Interviewer: What surface does this nanobody cover on its target, a jacalin-type lectin domain-containing protein from unclassified Acidobacteriota?

Designer: It covers several strands, the loops beside them and part of the N-terminal segment. The structures and outcomes here are all computed, and none has been checked by experiment.

Interviewer: Numbering runs sequentially along each chain, with no antibody scheme.

The target is: MQAQHHVPAATILSNWSDDPWTNGVQVDRMEDMEKLVVRTWNSIYEITIIEGRSGEILVRGGQFFPELTPARLTGATIGGCFCKMRGIYTGFRMEINANGQRTVTTPVRSIGILA

The starting binder is: EVQLQASGGGLVQAGGSLRLSCAASGRTSSIYAIAWFRQAPGKEREFVTAILWRGGATSYTDSVKGRFTISRDNAKNTVYLEMNSLKPEDTAVYYCATELDDMPDDVGYDDIKFYWGQGTQVTVSS

The two are predicted to dock like this:
């Protein structure tokens, strides 16, 4: 039996040395109805902020969101073991919760903020 | 698949230094990130530090910032953890783990593949 040990999910990566990883956004600091275009390694995601503090968004993109879908952005993750809550950062994956399903994207390559 | 071997642990006095190594073998061309975790007696395993294979971005848990440095040698498929100013509370078994970038598309959370090596003991005497 393959043992996978749970790393405490609340480990928050607040600082990065040598950081291309500070290039990102915290959706909990964005205004309602602001829009993001997030390019991952294999997909483009369109994200509209509905309630930034709670991570509520509308998302379209990738294989799990072919149509605009209400979802919650959990945050930026690496290895499934960390989450920088409510963040989207280049080089990290996005974790998105919708319809009771947790989805993890391929790594983010770029983030465009639309007015 | 991928095998990880952590080494370099030992006994050291408080204030001392150690360097741990994590050597990867097998399907190493897909390594996305390597992380260090530690588990002290009676405690849950906790994240210490990680480095992305491409770009080299690093992350550290707060208790080790300024004291520990993670680095990589991609030619040797090896990651190093230089630990300085060691404290008794750093005593733990240290594990390295990796994530492979062999997921061509988005996945459900439970489908993430994360691989663990055997640990190496670090003991810091007061």
């Amino acid at each position: 039996m393959q043992a996978q040990h749970h790393v405490p999910a609340a480990t928050i990566l607040s600082n990065w040395s040598d950081d291309p990883w500070t290039n990102g956004v915290q959706v909990d600091r964005m205004e309602d109805m602001e829009k993001l275009v997030v390019r991952t390694w294999n997909s483009i995601y369109e994200i509209t902020i509905i309630e930034g503090r709670s991570g509520e968004i509308l998302v379209r993109g990738g294989q799990f969101f072919p149509e605009l879908t209400p979802a919650r952005l959990t945050g930026a993750t690496i290895g499934g073991c960390f989450c920088k809550m409510r963040g989207i950062y280049t080089g990290f994956r996005m974790e998105i919760n919708a319809n009771g399903q947790r989805t993890v994207t391929t790594p983010v390559r770029s983030i465009g903020i639309l007015a | 698949e991928v095998q990880l071997q952590a080494s370099g642990g030992g006994l050291v006095q408080a204030g001392g230094s150690l360097r741990l190594s994590c050597a990867a073998s097998g399907r190493t061309s897909s390594i996305y990130a390597i992380a260090w975790f530690r588990q002290a007696p009676g405690k849950e395993r906790e994240f210490v530090t990680a480095i992305l294979w491409r770009g080299g971005a690093t992350s550290y848990t707060d208790s080790v910032k300024g004291r520990f440095t993670i680095s990589r040698d991609n030619a040797k498929n090896t990651v190093y953890l230089e630990m300085n100013s060691l404290k008794p509370e750093d005593t733990a078994v240290y594990y390295c783990a990796t994530e492979l970038d062999d997921m061509p598309d988005d996945v459900g959370y439970d489908d993430i593949k994360f691989y663990w090596g055997q640990g190496t003991q670090v003991t810091v005497s007061s």

What's A57->S, in CDR2, likely to do to binding?

Designer: Likely enhance it, so it becomes the running best. A57 touches target P20 and W21, while serine keeps only P20. The pose shifts, bringing binder A33 against W21 and binder S59 against target F92, so the benefit may be indirect.

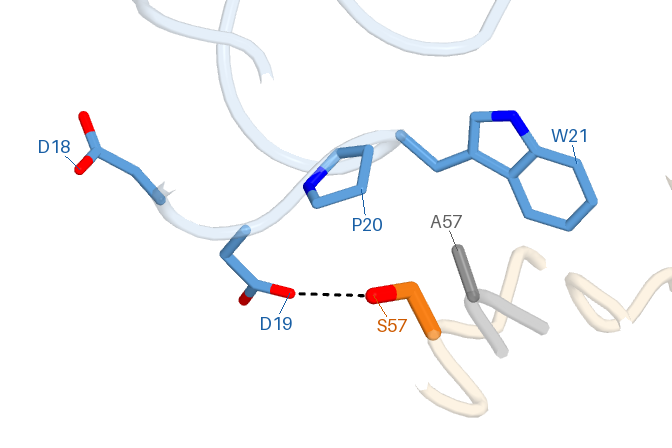
A57->S near target P20 and W21, with the old side chain gray, the new one orange and target residues blue. Here and below, any dashes link polar atoms that lie close in one sampled model; some don't hold up in repeat predictions, and the text doesn't count them.

Interviewer: Is the S57->G variant predicted to bind more strongly?

Designer: No, it appears to bind more weakly. Glycine loses P20, and binder A33, A50 and L52 leave target W21. Having no side chain may loosen CDR2.

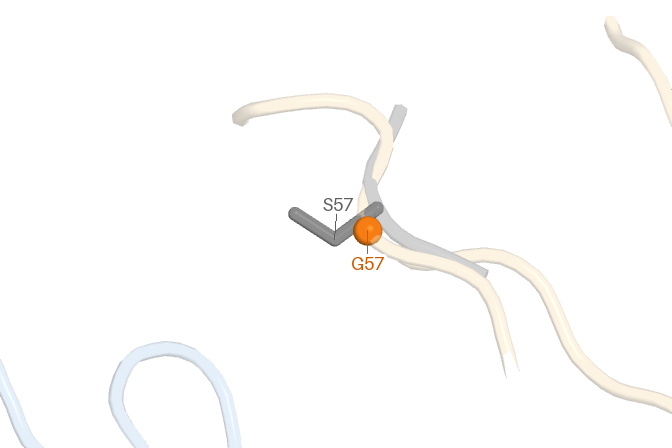
S57->G, with the old binder laid onto the new pose and no target residue close enough to draw.

Interviewer: In CDR3, is D106->E with G108->I and Y109->V an upgrade over the running best?

Designer: Yes, it's a predicted upgrade, and all three carry forward. The longer E106 trades hydrogen bonds with target Y45 and T106 for one with N42. I108 rests against target F64 and Q101, where glycine offered little. V109 gives up target G80 but keeps the backbone pairing with R102. Covering F64 plausibly helps, though no substitution is isolated.

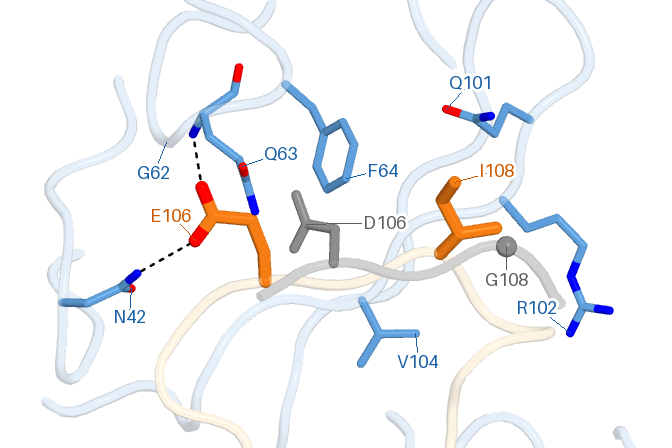
D106->E and G108->I near target N42, Q63, F64 and Q101, with the old binder laid onto the new pose.

Interviewer: Does L52->E, in CDR2, give better affinity than the running best?

Designer: No, far poorer predicted affinity. Leucine lies against target G91, whereas glutamate finds no lasting contact and the pose moves. A charge probably suits this largely nonpolar patch badly.

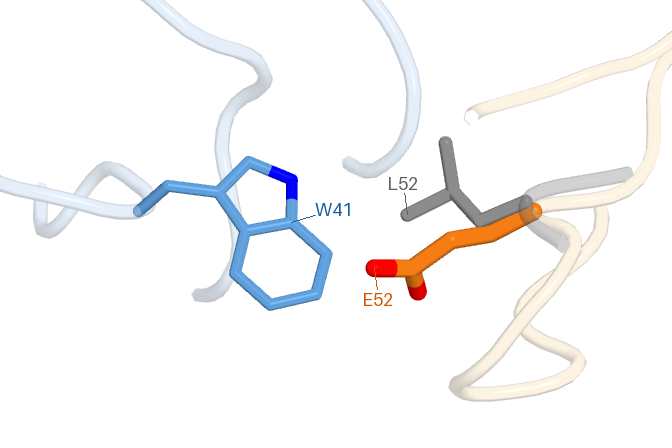
L52->E near target W41, with the old binder laid onto the new pose.

Interviewer: What are E106->L, V109->Y and K113->S, all in CDR3, likely to do to binding?

Designer: Likely diminish it. Leucine cannot make E106's side-chain hydrogen bonds, and positions 106 and 109 both disengage. Binder V107 also loses its backbone pairing with target V104. Position 113 has no stable contact either way.

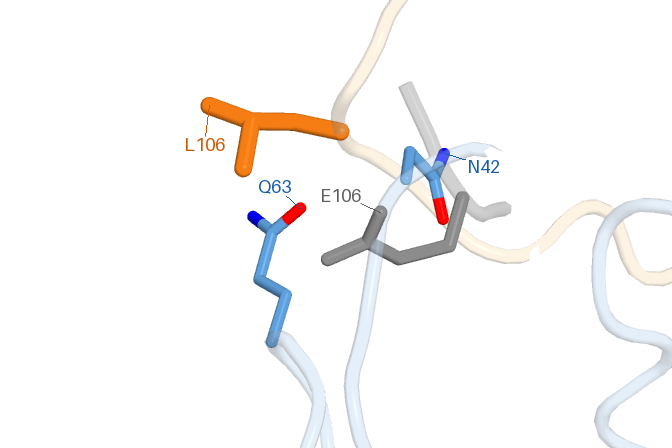
E106->L near target N42 and Q63, with the old binder laid onto the new pose.

Interviewer: Is the variant with E106->D, I108->L and V109->Y predicted to bind more strongly?

Designer: No, it appears weaker. D106 bonds to target Y45 instead of N42, L108 keeps isoleucine's partners, and Y109 regains target G80. The contacts don't clearly explain the decline.

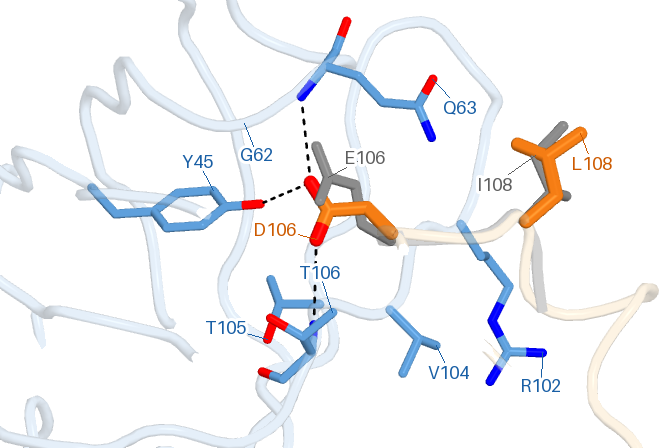
E106->D and I108->L near target Y45, Q63, R102 and T105.

Interviewer: Is F114->Y, late in CDR3, an upgrade?

Designer: No, it's a predicted downgrade. Phenylalanine sits against target I78 and C81. Tyrosine moves to G79 and G80, and binder I112 loses G79. The added hydroxyl may fit poorly in this nonpolar spot.

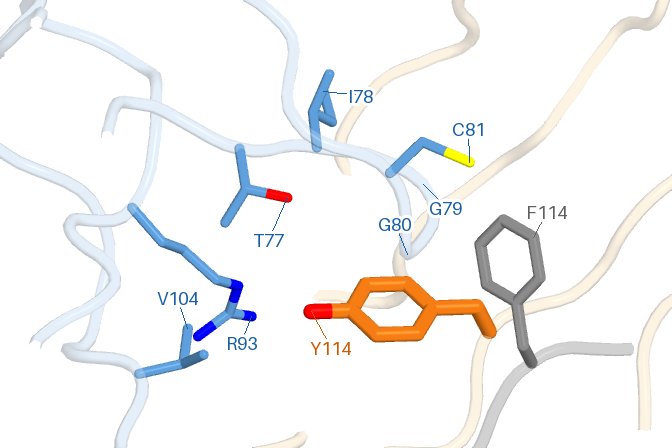
F114->Y near target I78, G79, G80 and C81.

Interviewer: Do E106->D, V107->Y and I108->G give better affinity?

Designer: No, poorer modelled affinity. Y107 keeps the backbone pairing and adds packing against target R93 and V104. But D106 drops N42, G108 only grazes F64, and binder I112 loses V104. Those losses may outweigh the new ring.

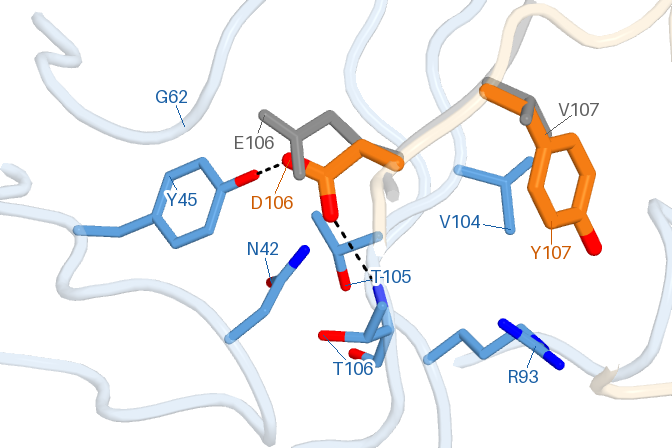
E106->D and V107->Y near target N42, Y45, R93 and V104.

Interviewer: What are M103->S, I108->L and V109->Y likely to do to binding?

Designer: Likely diminish it. Serine loses methionine's faint contact with target R93 and T106, and L108 keeps F64 but not Q101. Y109 again bonds to G80. Every return to tyrosine so far fares worse, but always alongside other substitutions.

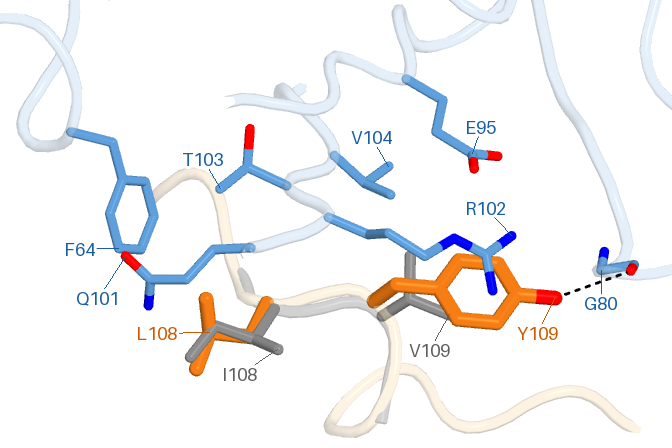
V109->Y and I108->L near target F64, G80, Q101 and R102.

Interviewer: Is the S59->G variant, in CDR2, predicted to bind more strongly?

Designer: No, it appears to bind more weakly. Serine has no persistent contact here, and glycine just brushes target W16. Binder E106 switches from N42 to Y45, but the cause of the decline is unclear.

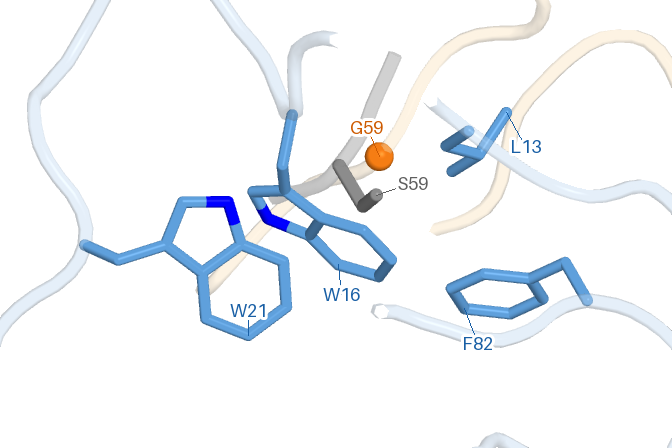
S59->G near target L13, W16, W21 and F82.

Interviewer: Is Y32->I, in CDR1, with S59->N and D105->E an upgrade?

Designer: No, it's a computed downgrade. Isoleucine loses tyrosine's hydrogen bond to the target's G91 backbone and most of its contact with P107. E105 loses aspartate's bond to target N42. N59 reaches target W21, apparently too little to compensate.

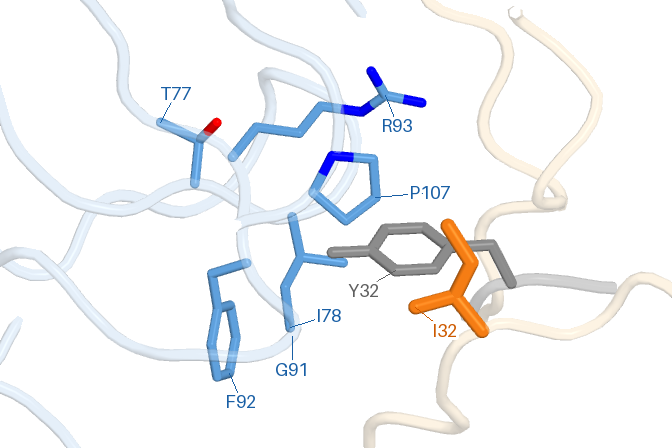
Y32->I near target G91, R93 and P107.

Interviewer: Do A33->F, D101->G and K113->G give better affinity?

Designer: No, much poorer predicted affinity. Alanine only skims target I78, while phenylalanine presses against I78 and W21. The pose shifts, and binder E99 loses its bond to the target's G79 backbone. Positions 101 and 113 make no firm contact before or after. Crowding or a floppier CDR3 could be responsible.

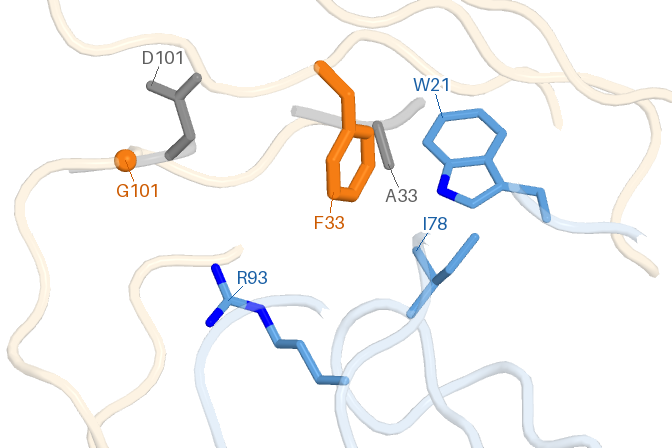
A33->F and D101->G near target W21, I78 and R93.

Interviewer: What's S57->K likely to do to binding?

Designer: Likely nothing, so serine stays. It has no regular contact in this pose, while lysine reaches target W21 and F92 and hydrogen-bonds to T90. Ordering such a flexible side chain may cancel the gain.

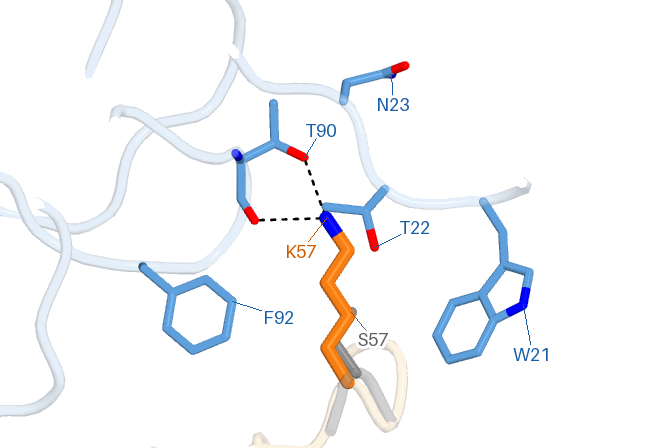
S57->K near target W21, T90 and F92.

Interviewer: Is the M103->Y variant predicted to bind more strongly?

Designer: Yes, it appears stronger and becomes the running best. Like methionine, tyrosine only grazes target R93 and T106. The gains are in the framework: binder F37 meets target P8, F47 meets C81, and D62 bonds to the S14 backbone. The effect seems indirect.

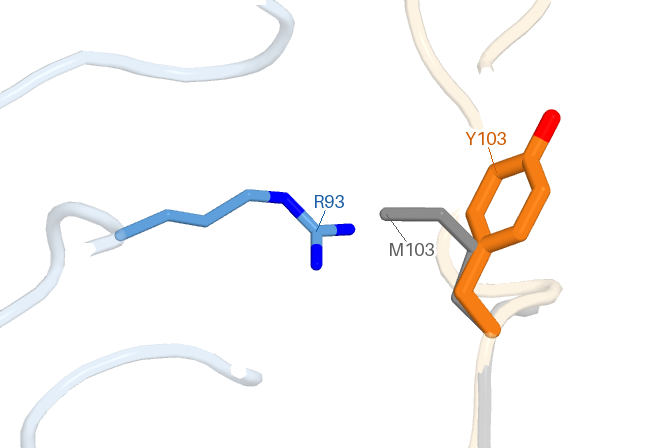
M103->Y near target R93.

Interviewer: Is Y103->E with I112->N and F114->N an upgrade?

Designer: No, it's a large predicted downgrade. E103 forms a salt bridge with target R93. But neither asparagine holds the surface that I112 and F114 covered, including target V7, G79, C81 and V104, and the pose shifts. Losing that hydrophobic cover probably dominates.

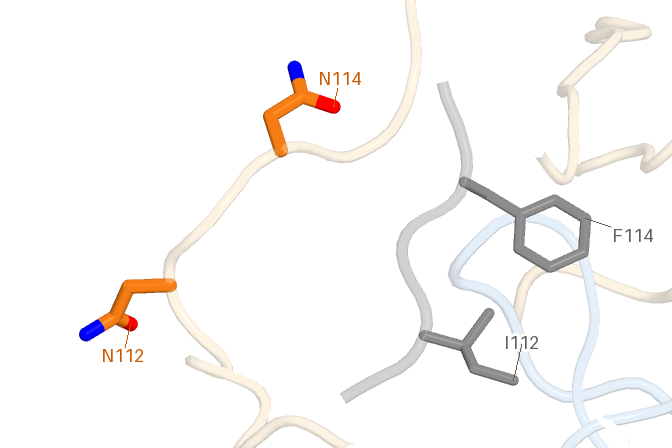
F114->N and I112->N, with the old binder laid onto the new pose and no target residue close enough to draw.

Interviewer: Which design is best overall?

Designer: The one carrying A57->S, M103->Y, D106->E, G108->I and Y109->V. It is predicted to bind far better than the start, with a confidently modelled interface.

Its sequence is: EVQLQASGGGLVQAGGSLRLSCAASGRTSSIYAIAWFRQAPGKEREFVTAILWRGGSTSYTDSVKGRFTISRDNAKNTVYLEMNSLKPEDTAVYYCATELDDYPDEVIVDDIKFYWGQGTQVTVSS

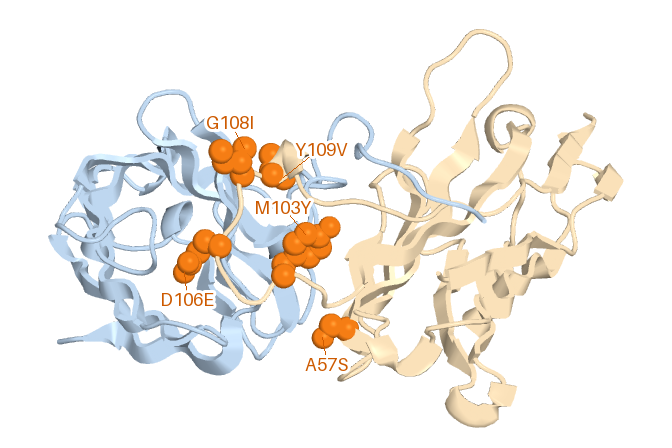
The final complex, with the target pale blue, the binder pale orange and side chains that differ from the start as orange spheres.

Interviewer: What does this target want from a binder?

Designer: The predictions favor a CDR3 whose backbone at 107 and 109 pairs with target V104 and R102. Around it, they favor acidic D105 and E106 at target N42, E99 at target R93, and a branched hydrophobic residue at 108 against target F64.

They also favor nonpolar L52, I112 and F114 around the target's I78 to C81 stretch and G91, with framework F37 and F47 alongside. Y32 supplies a ring and a hydrogen bond, while tyrosine at 103 seems to help indirectly.

They disfavor charge at 52, a hydroxyl at 114 and glycine at 57 or 59. Bulk at 33, leucine at 106 and asparagines at 112 and 114 also look unfavorable, though each appears only in combination.